Engineer: The target is an acyl carrier protein from Actinomycetes, with this sequence: MTHTTTTDHTTDHTTDHAVGHETDHATGATAGTITGFITGRFPNAEIDPARDIFSLGYINSLFAMELVMFIEKTFQLTIPNEELSIDNFRTVEAMTALVDRLRPAVTTG

The starting design is a 90-residue minibinder: SGEVRRAVEEVEKVLAEADKKPLPPEDRFNVERPRAFWEILKVLVREKREAYAKDPGSEEVRKRLEGEKKRLTAYSRYLRDYALRVLAAN

What site does it cover?

Analyst: A hydrophobic patch including target F54, M65, V68, L84 and I86, bordered by polar residues such as S61, E72 and N81. Binder helix 2 lies across it, and helix 3 meets the target from G57 to M65. Structures and outcomes alike are computed predictions, not measurements.

Engineer: Each trial is compared with the reference, the best design so far, and only improvements carry forward. What about F to L at position 29, I to Q at 40 and R to I at 71?

Analyst: Binder F29 touches target N81, I40 touches target S85 and I86, and R71 meets target N60, S61 and L62. The combination is predicted to be strongly deleterious, leaving no reliable placement for the binder. Polar glutamine may suit the hydrophobic patch poorly, though its effect is not isolated.

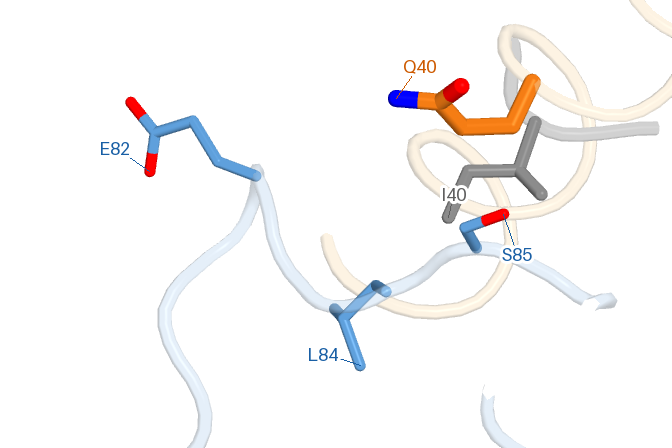
I to Q at position 40 near target E82, L84 and S85, with the old binder overlaid on the new pose, old side chain gray, new orange and target blue. The close-ups each come from a single predicted structure, whose polar contacts are dashed; the description keeps to bonds found in a majority of the models.

Engineer: And V to A at position 4?

Analyst: Binder V4, in helix 1, has no lasting target contact. The replacement is computed to be favorable and joins the reference. A4 makes no contact either, and although binder R33 now rests against target N81, the link is unclear.

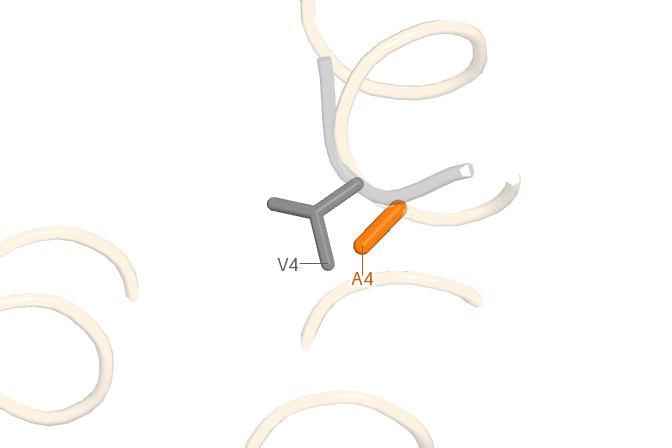
V to A at position 4, with no target residue close enough to draw.

Engineer: What does E to T at position 68 do?

Analyst: Binder E68, in helix 3, lies against target N60 and S61, hydrogen-bonding to the serine's backbone and side chain. Threonine is far inferior by the score. No dependable pose emerges, perhaps because threonine is too short to make those bonds.

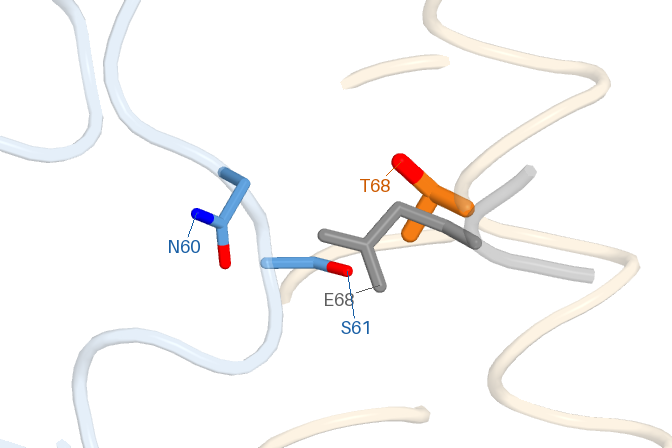
E to T at position 68, beside target N60 and S61.

Engineer: How about R to A at position 64?

Analyst: Binder R64 reaches from helix 3 to target loop residues G57 and Y58. This is predicted to be deleterious. Alanine loses both contacts, suggesting that this position needs a long side chain.

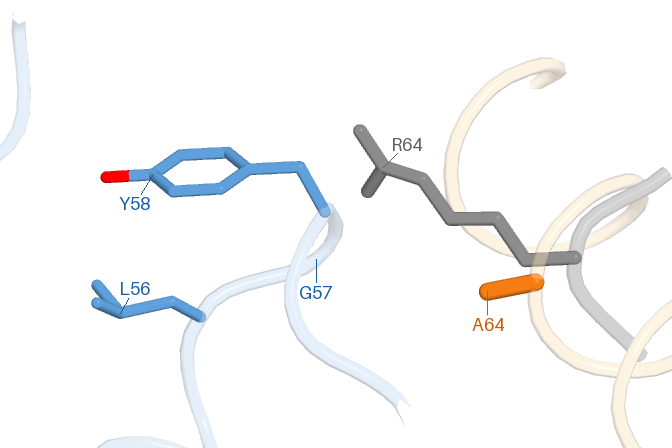
R to A at position 64, with target L56, G57 and Y58.

Engineer: And K to L at position 42?

Analyst: Binder K42 sits in helix 2 without steadily touching the target. The replacement is predicted to be neutral and is not kept. Leucine also stays clear of the target, which probably explains the indifference.

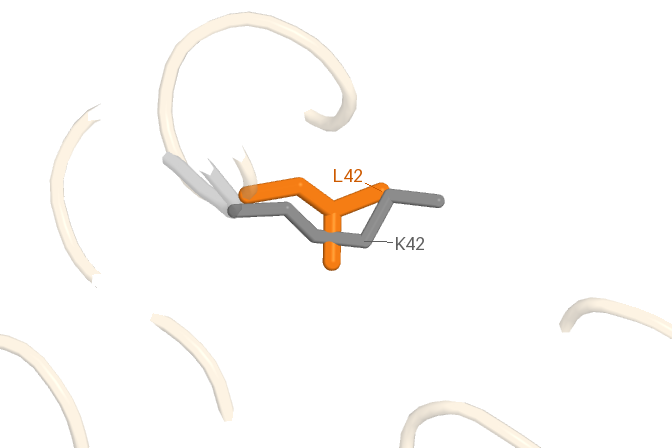
K to L at position 42, with no target residue in drawing range.

Engineer: What about L to G at position 44?

Analyst: Binder L44, in helix 2, nestles against target F54 and S61. Glycine is computed to be unfavorable. It only grazes target S61, which also loses its packing with binder E68 and hydrogen bond with binder R71. Removing the side chain probably leaves a gap and may loosen the helix.

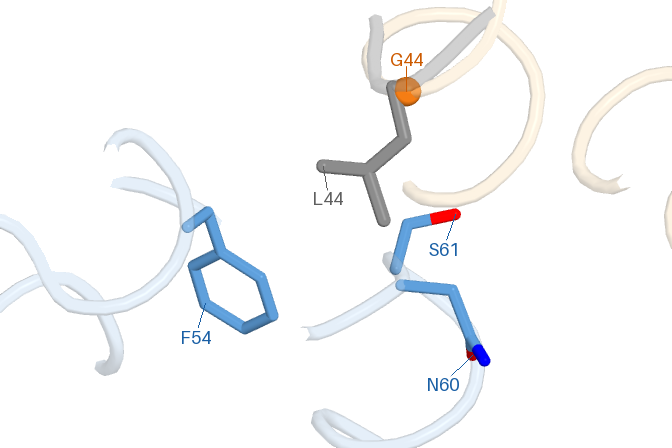
L to G at position 44, near target F54, N60 and S61.

Engineer: How does F to H at position 37 fare?

Analyst: Binder F37, in helix 2, covers target M65, V68 and L84. By the score, histidine is far inferior. It keeps only M65, and binder R33 stops packing against target N81. A smaller, more polar ring seems a poor match for this greasy surface.

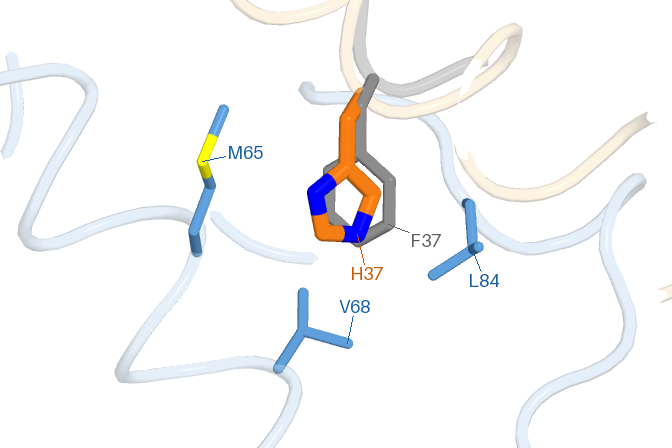
F to H at position 37, with target M65, V68 and L84.

Engineer: And E to Y at position 32?

Analyst: Binder E32, in helix 2, just brushes target N81. The replacement is predicted to be strongly deleterious. Tyrosine actually packs against N81, so the contacts do not explain the drop.

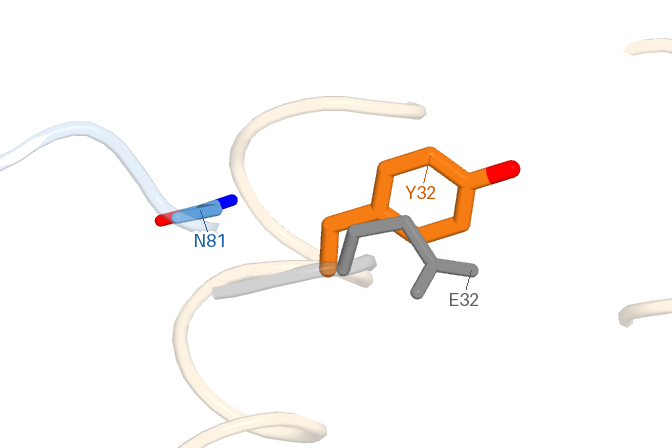
E to Y at position 32, beside target N81.

Engineer: What about F to W at position 29, K to L at 48 and S to N at 58?

Analyst: Binder F29 has packing and a backbone hydrogen bond with target N81, K48 hydrogen-bonds to the backbone of target G57 and I59, and binder loop residue S58 has no regular partner. The set is computed to be highly unfavorable. None of the new residues holds a contact, and packing elsewhere against target N81, Y58 and N60 is lost. Leucine's inability to donate lysine's hydrogen bonds may contribute.

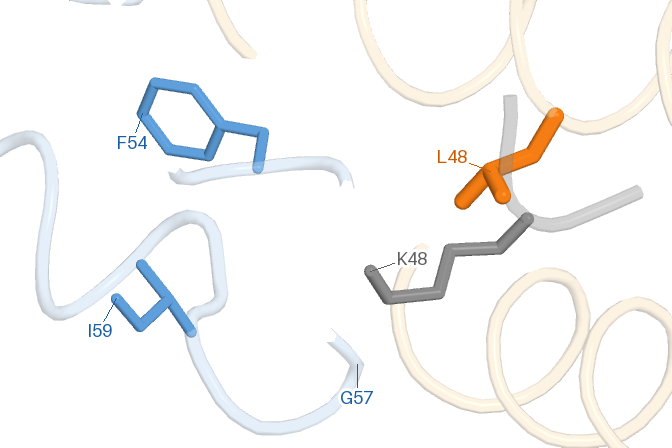
K to L at position 48, near target F54, G57 and I59.

Engineer: And A to L at position 36, I to V at 40 and R to L at 64?

Analyst: The old residues touch target L84, target S85 and I86, and target G57 and Y58, respectively. This trial is far inferior by the score, and the binder's placement becomes uncertain. Crowding at 36 or lost reach at 40 or 64 could be responsible.

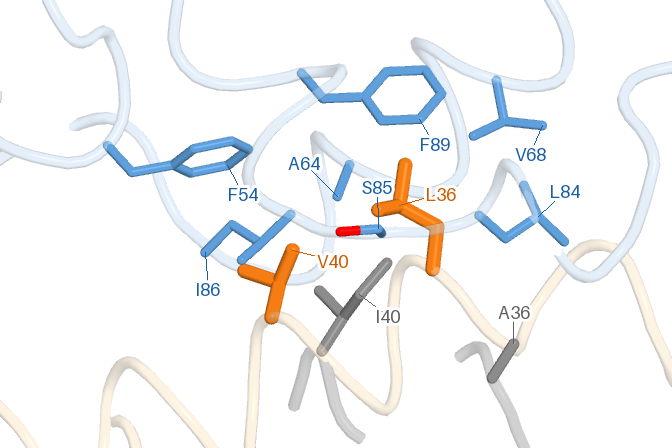
I to V at position 40 and A to L at 36, with target residues including L84, S85 and I86.

Engineer: What comes of F to Y at position 29, F to I at 37 and I to L at 40?

Analyst: Binder F29 engages target N81, F37 spans target M65, V68 and L84, and I40 meets target S85 and I86. Together the replacements are predicted to be deleterious. Y29 shifts to target T78, I37 keeps only target M65, and L40 only target I86. Shape appears to matter as well as hydrophobicity.

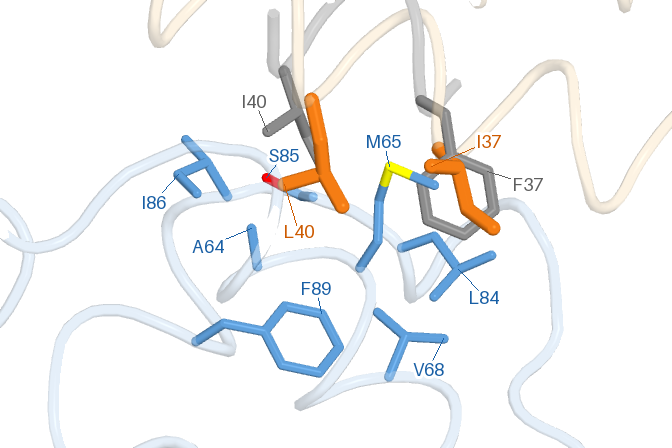
I to L at position 40 and F to I at 37, with target residues including M65, V68 and I86.

Engineer: How about A to T at position 36?

Analyst: Binder A36, in helix 2, sits against target L84. Threonine is computed to be unfavorable. It retains L84, and binder L41 gains target L62, but binder R33, I40 and R71 lose interactions with target N81, S85 and S61, respectively. The branched side chain may nudge the binder out of position.

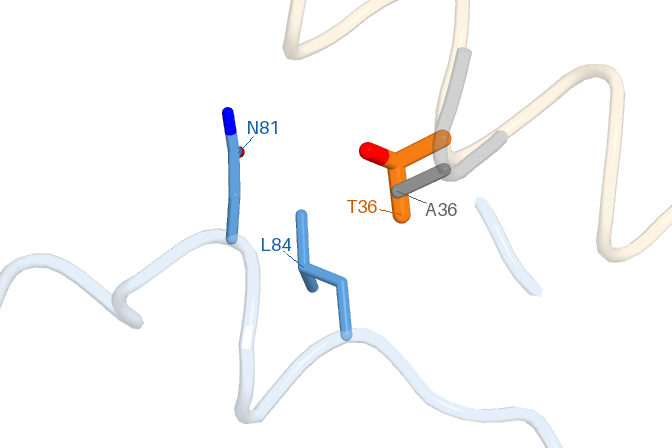
A to T at position 36, beside target N81 and L84.

Engineer: And F to W at position 29, L to I at 41 and R to I at 71?

Analyst: Binder F29 engages target N81, L41 touches target S61 and M65, and R71 lies on target N60 and L62 while hydrogen-bonding to S61. The combination is predicted to be beneficial and becomes the reference. W29 spans target T78 and N81, I41 keeps only target S61, and I71 keeps target N60 and L62 without the hydrogen bond. Binder E68 loses packing against target S61. Broader coverage by tryptophan may help, but W29 and I71 each appear in an unfavorable combination too, so context seems to matter.

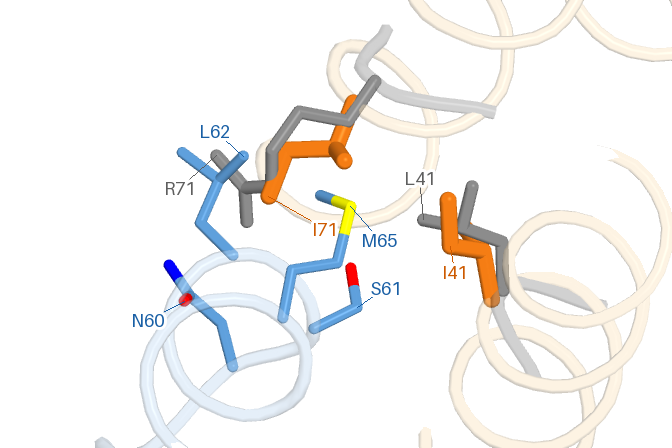
R to I at position 71 and L to I at 41, with target N60, S61, L62 and M65.

Engineer: What about I to Q at position 40, E to N at 47 and E to R at 68?

Analyst: Binder I40 touches target S85 and I86, E47 forms a salt bridge with target R90 near like-charged D52, and E68 rests on target N60 and hydrogen-bonds to S61. The result is computed to be highly unfavorable, with no trustworthy pose. Arginine cannot accept hydrogen bonds as glutamate does, though any of the three could contribute.

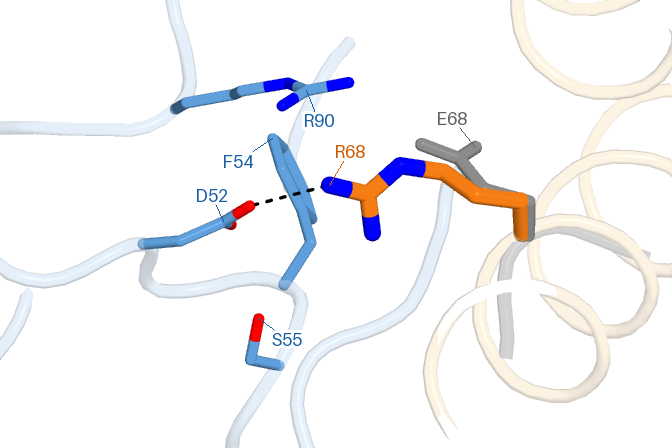
E to R at position 68 near target D52, F54, S55 and R90, with the old binder overlaid on the new pose.

Engineer: And G to N at position 2, V to L at 11 and W to Y at 29?

Analyst: Binder G2 and V11 lie outside the interface, while W29 covers target T78 and N81. The set is predicted to be neutral, so the reference stands. Only Y29 touches the target, at N81, which may be enough here.

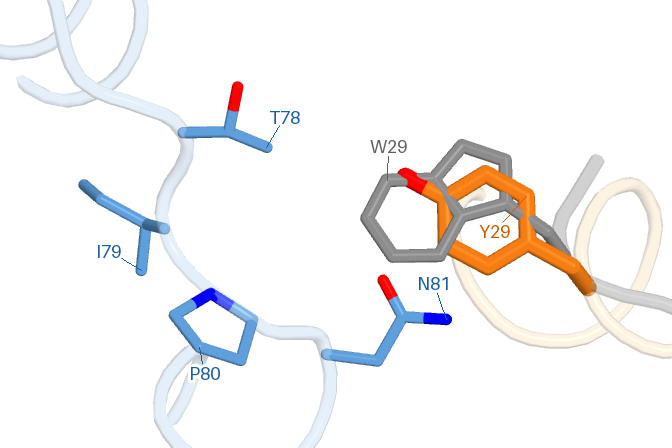
W to Y at position 29, with target T78, I79, P80 and N81.

Engineer: How does E to G at position 32 fare?

Analyst: Binder E32 still only skims target N81. Glycine is inferior by the score. It skims N81 too, but binder W29 and R33 lose their hold on that residue, while binder E68 regains packing against target S61. Glycine's flexibility may unsettle this part of helix 2.

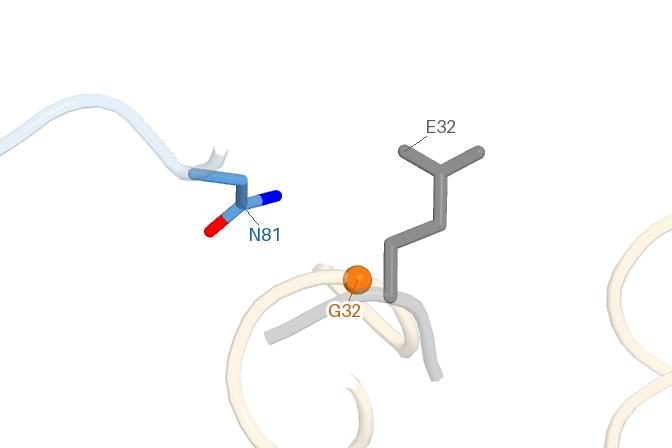
E to G at position 32, beside target N81.

Engineer: What about R to E at position 49?

Analyst: Binder R49, in helix 2, has no persistent target contact. The replacement is predicted to be deleterious. Glutamate has none either, so contacts offer no explanation, though the target's net negative charge might repel it.

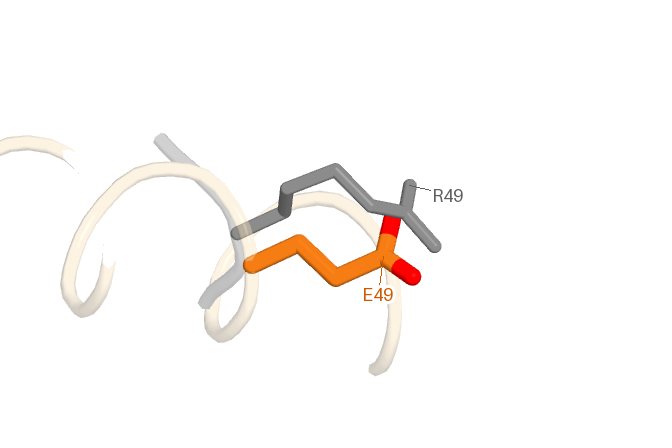
R to E at position 49, with no target residue near enough to show.

Engineer: And A to K at position 36, F to I at 37 and L to Y at 44?

Analyst: Binder A36 touches target L84, F37 covers target M65, V68 and L84, and L44 meets target F54, S61 and I86. This is computed to be highly unfavorable. K36 adds target N81 and Y44 adds target N60 and A64, but I37 keeps only target M65. Binder R33 and K48 lose interactions, and R64 trades target Y58 for a hydrogen bond to G57. Added bulk may disturb the fit, as may losing the ring at 37.

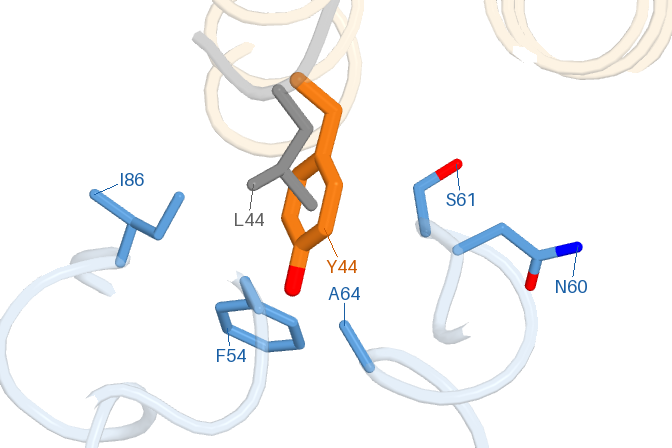
L to Y at position 44, with target F54, N60, S61, A64 and I86.

Engineer: Which design is best overall?

Analyst: The one carrying V to A at position 4, F to W at 29, L to I at 41 and R to I at 71. It is far superior to the start by the score, with a confidently predicted interface: SGEARRAVEEVEKVLAEADKKPLPPEDRWNVERPRAFWEIIKVLVREKREAYAKDPGSEEVRKRLEGEKKILTAYSRYLRDYALRVLAAN

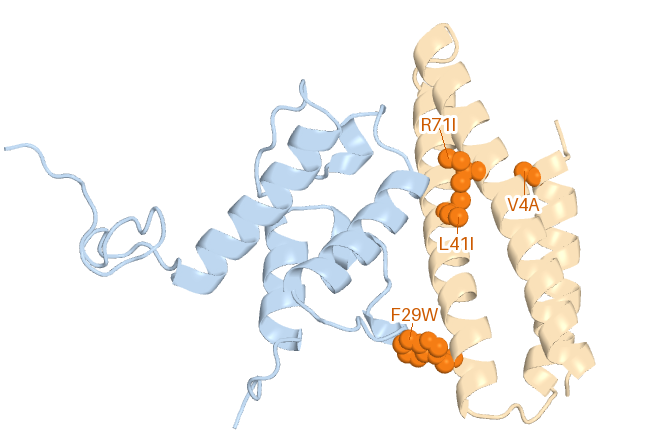
The final complex, with target pale blue, binder pale orange and side chains that differ from the start as orange spheres.

Engineer: What does this target want from a binder?

Analyst: The predictions favor a closely fitted hydrophobic face on helix 2: small A36 against target L84, aromatic F37 over target M65 and V68, I40 beside target I86, and L44 against target F54. Around it, they favor binder E68 hydrogen-bonding to target S61, long R64 and K48 reaching the target loop, and an aromatic at 29 by target N81. Binder R33 and E47 pair with target E72 and R90. Support for positions 29, 40, 41, 47, 48 and 71 comes only from combined replacements, and R33 is never varied. The predictions disfavor glycine at 32 or 44, tyrosine at 32, bulk at 36, smaller side chains at 37, 64 or 68, and glutamate at 49.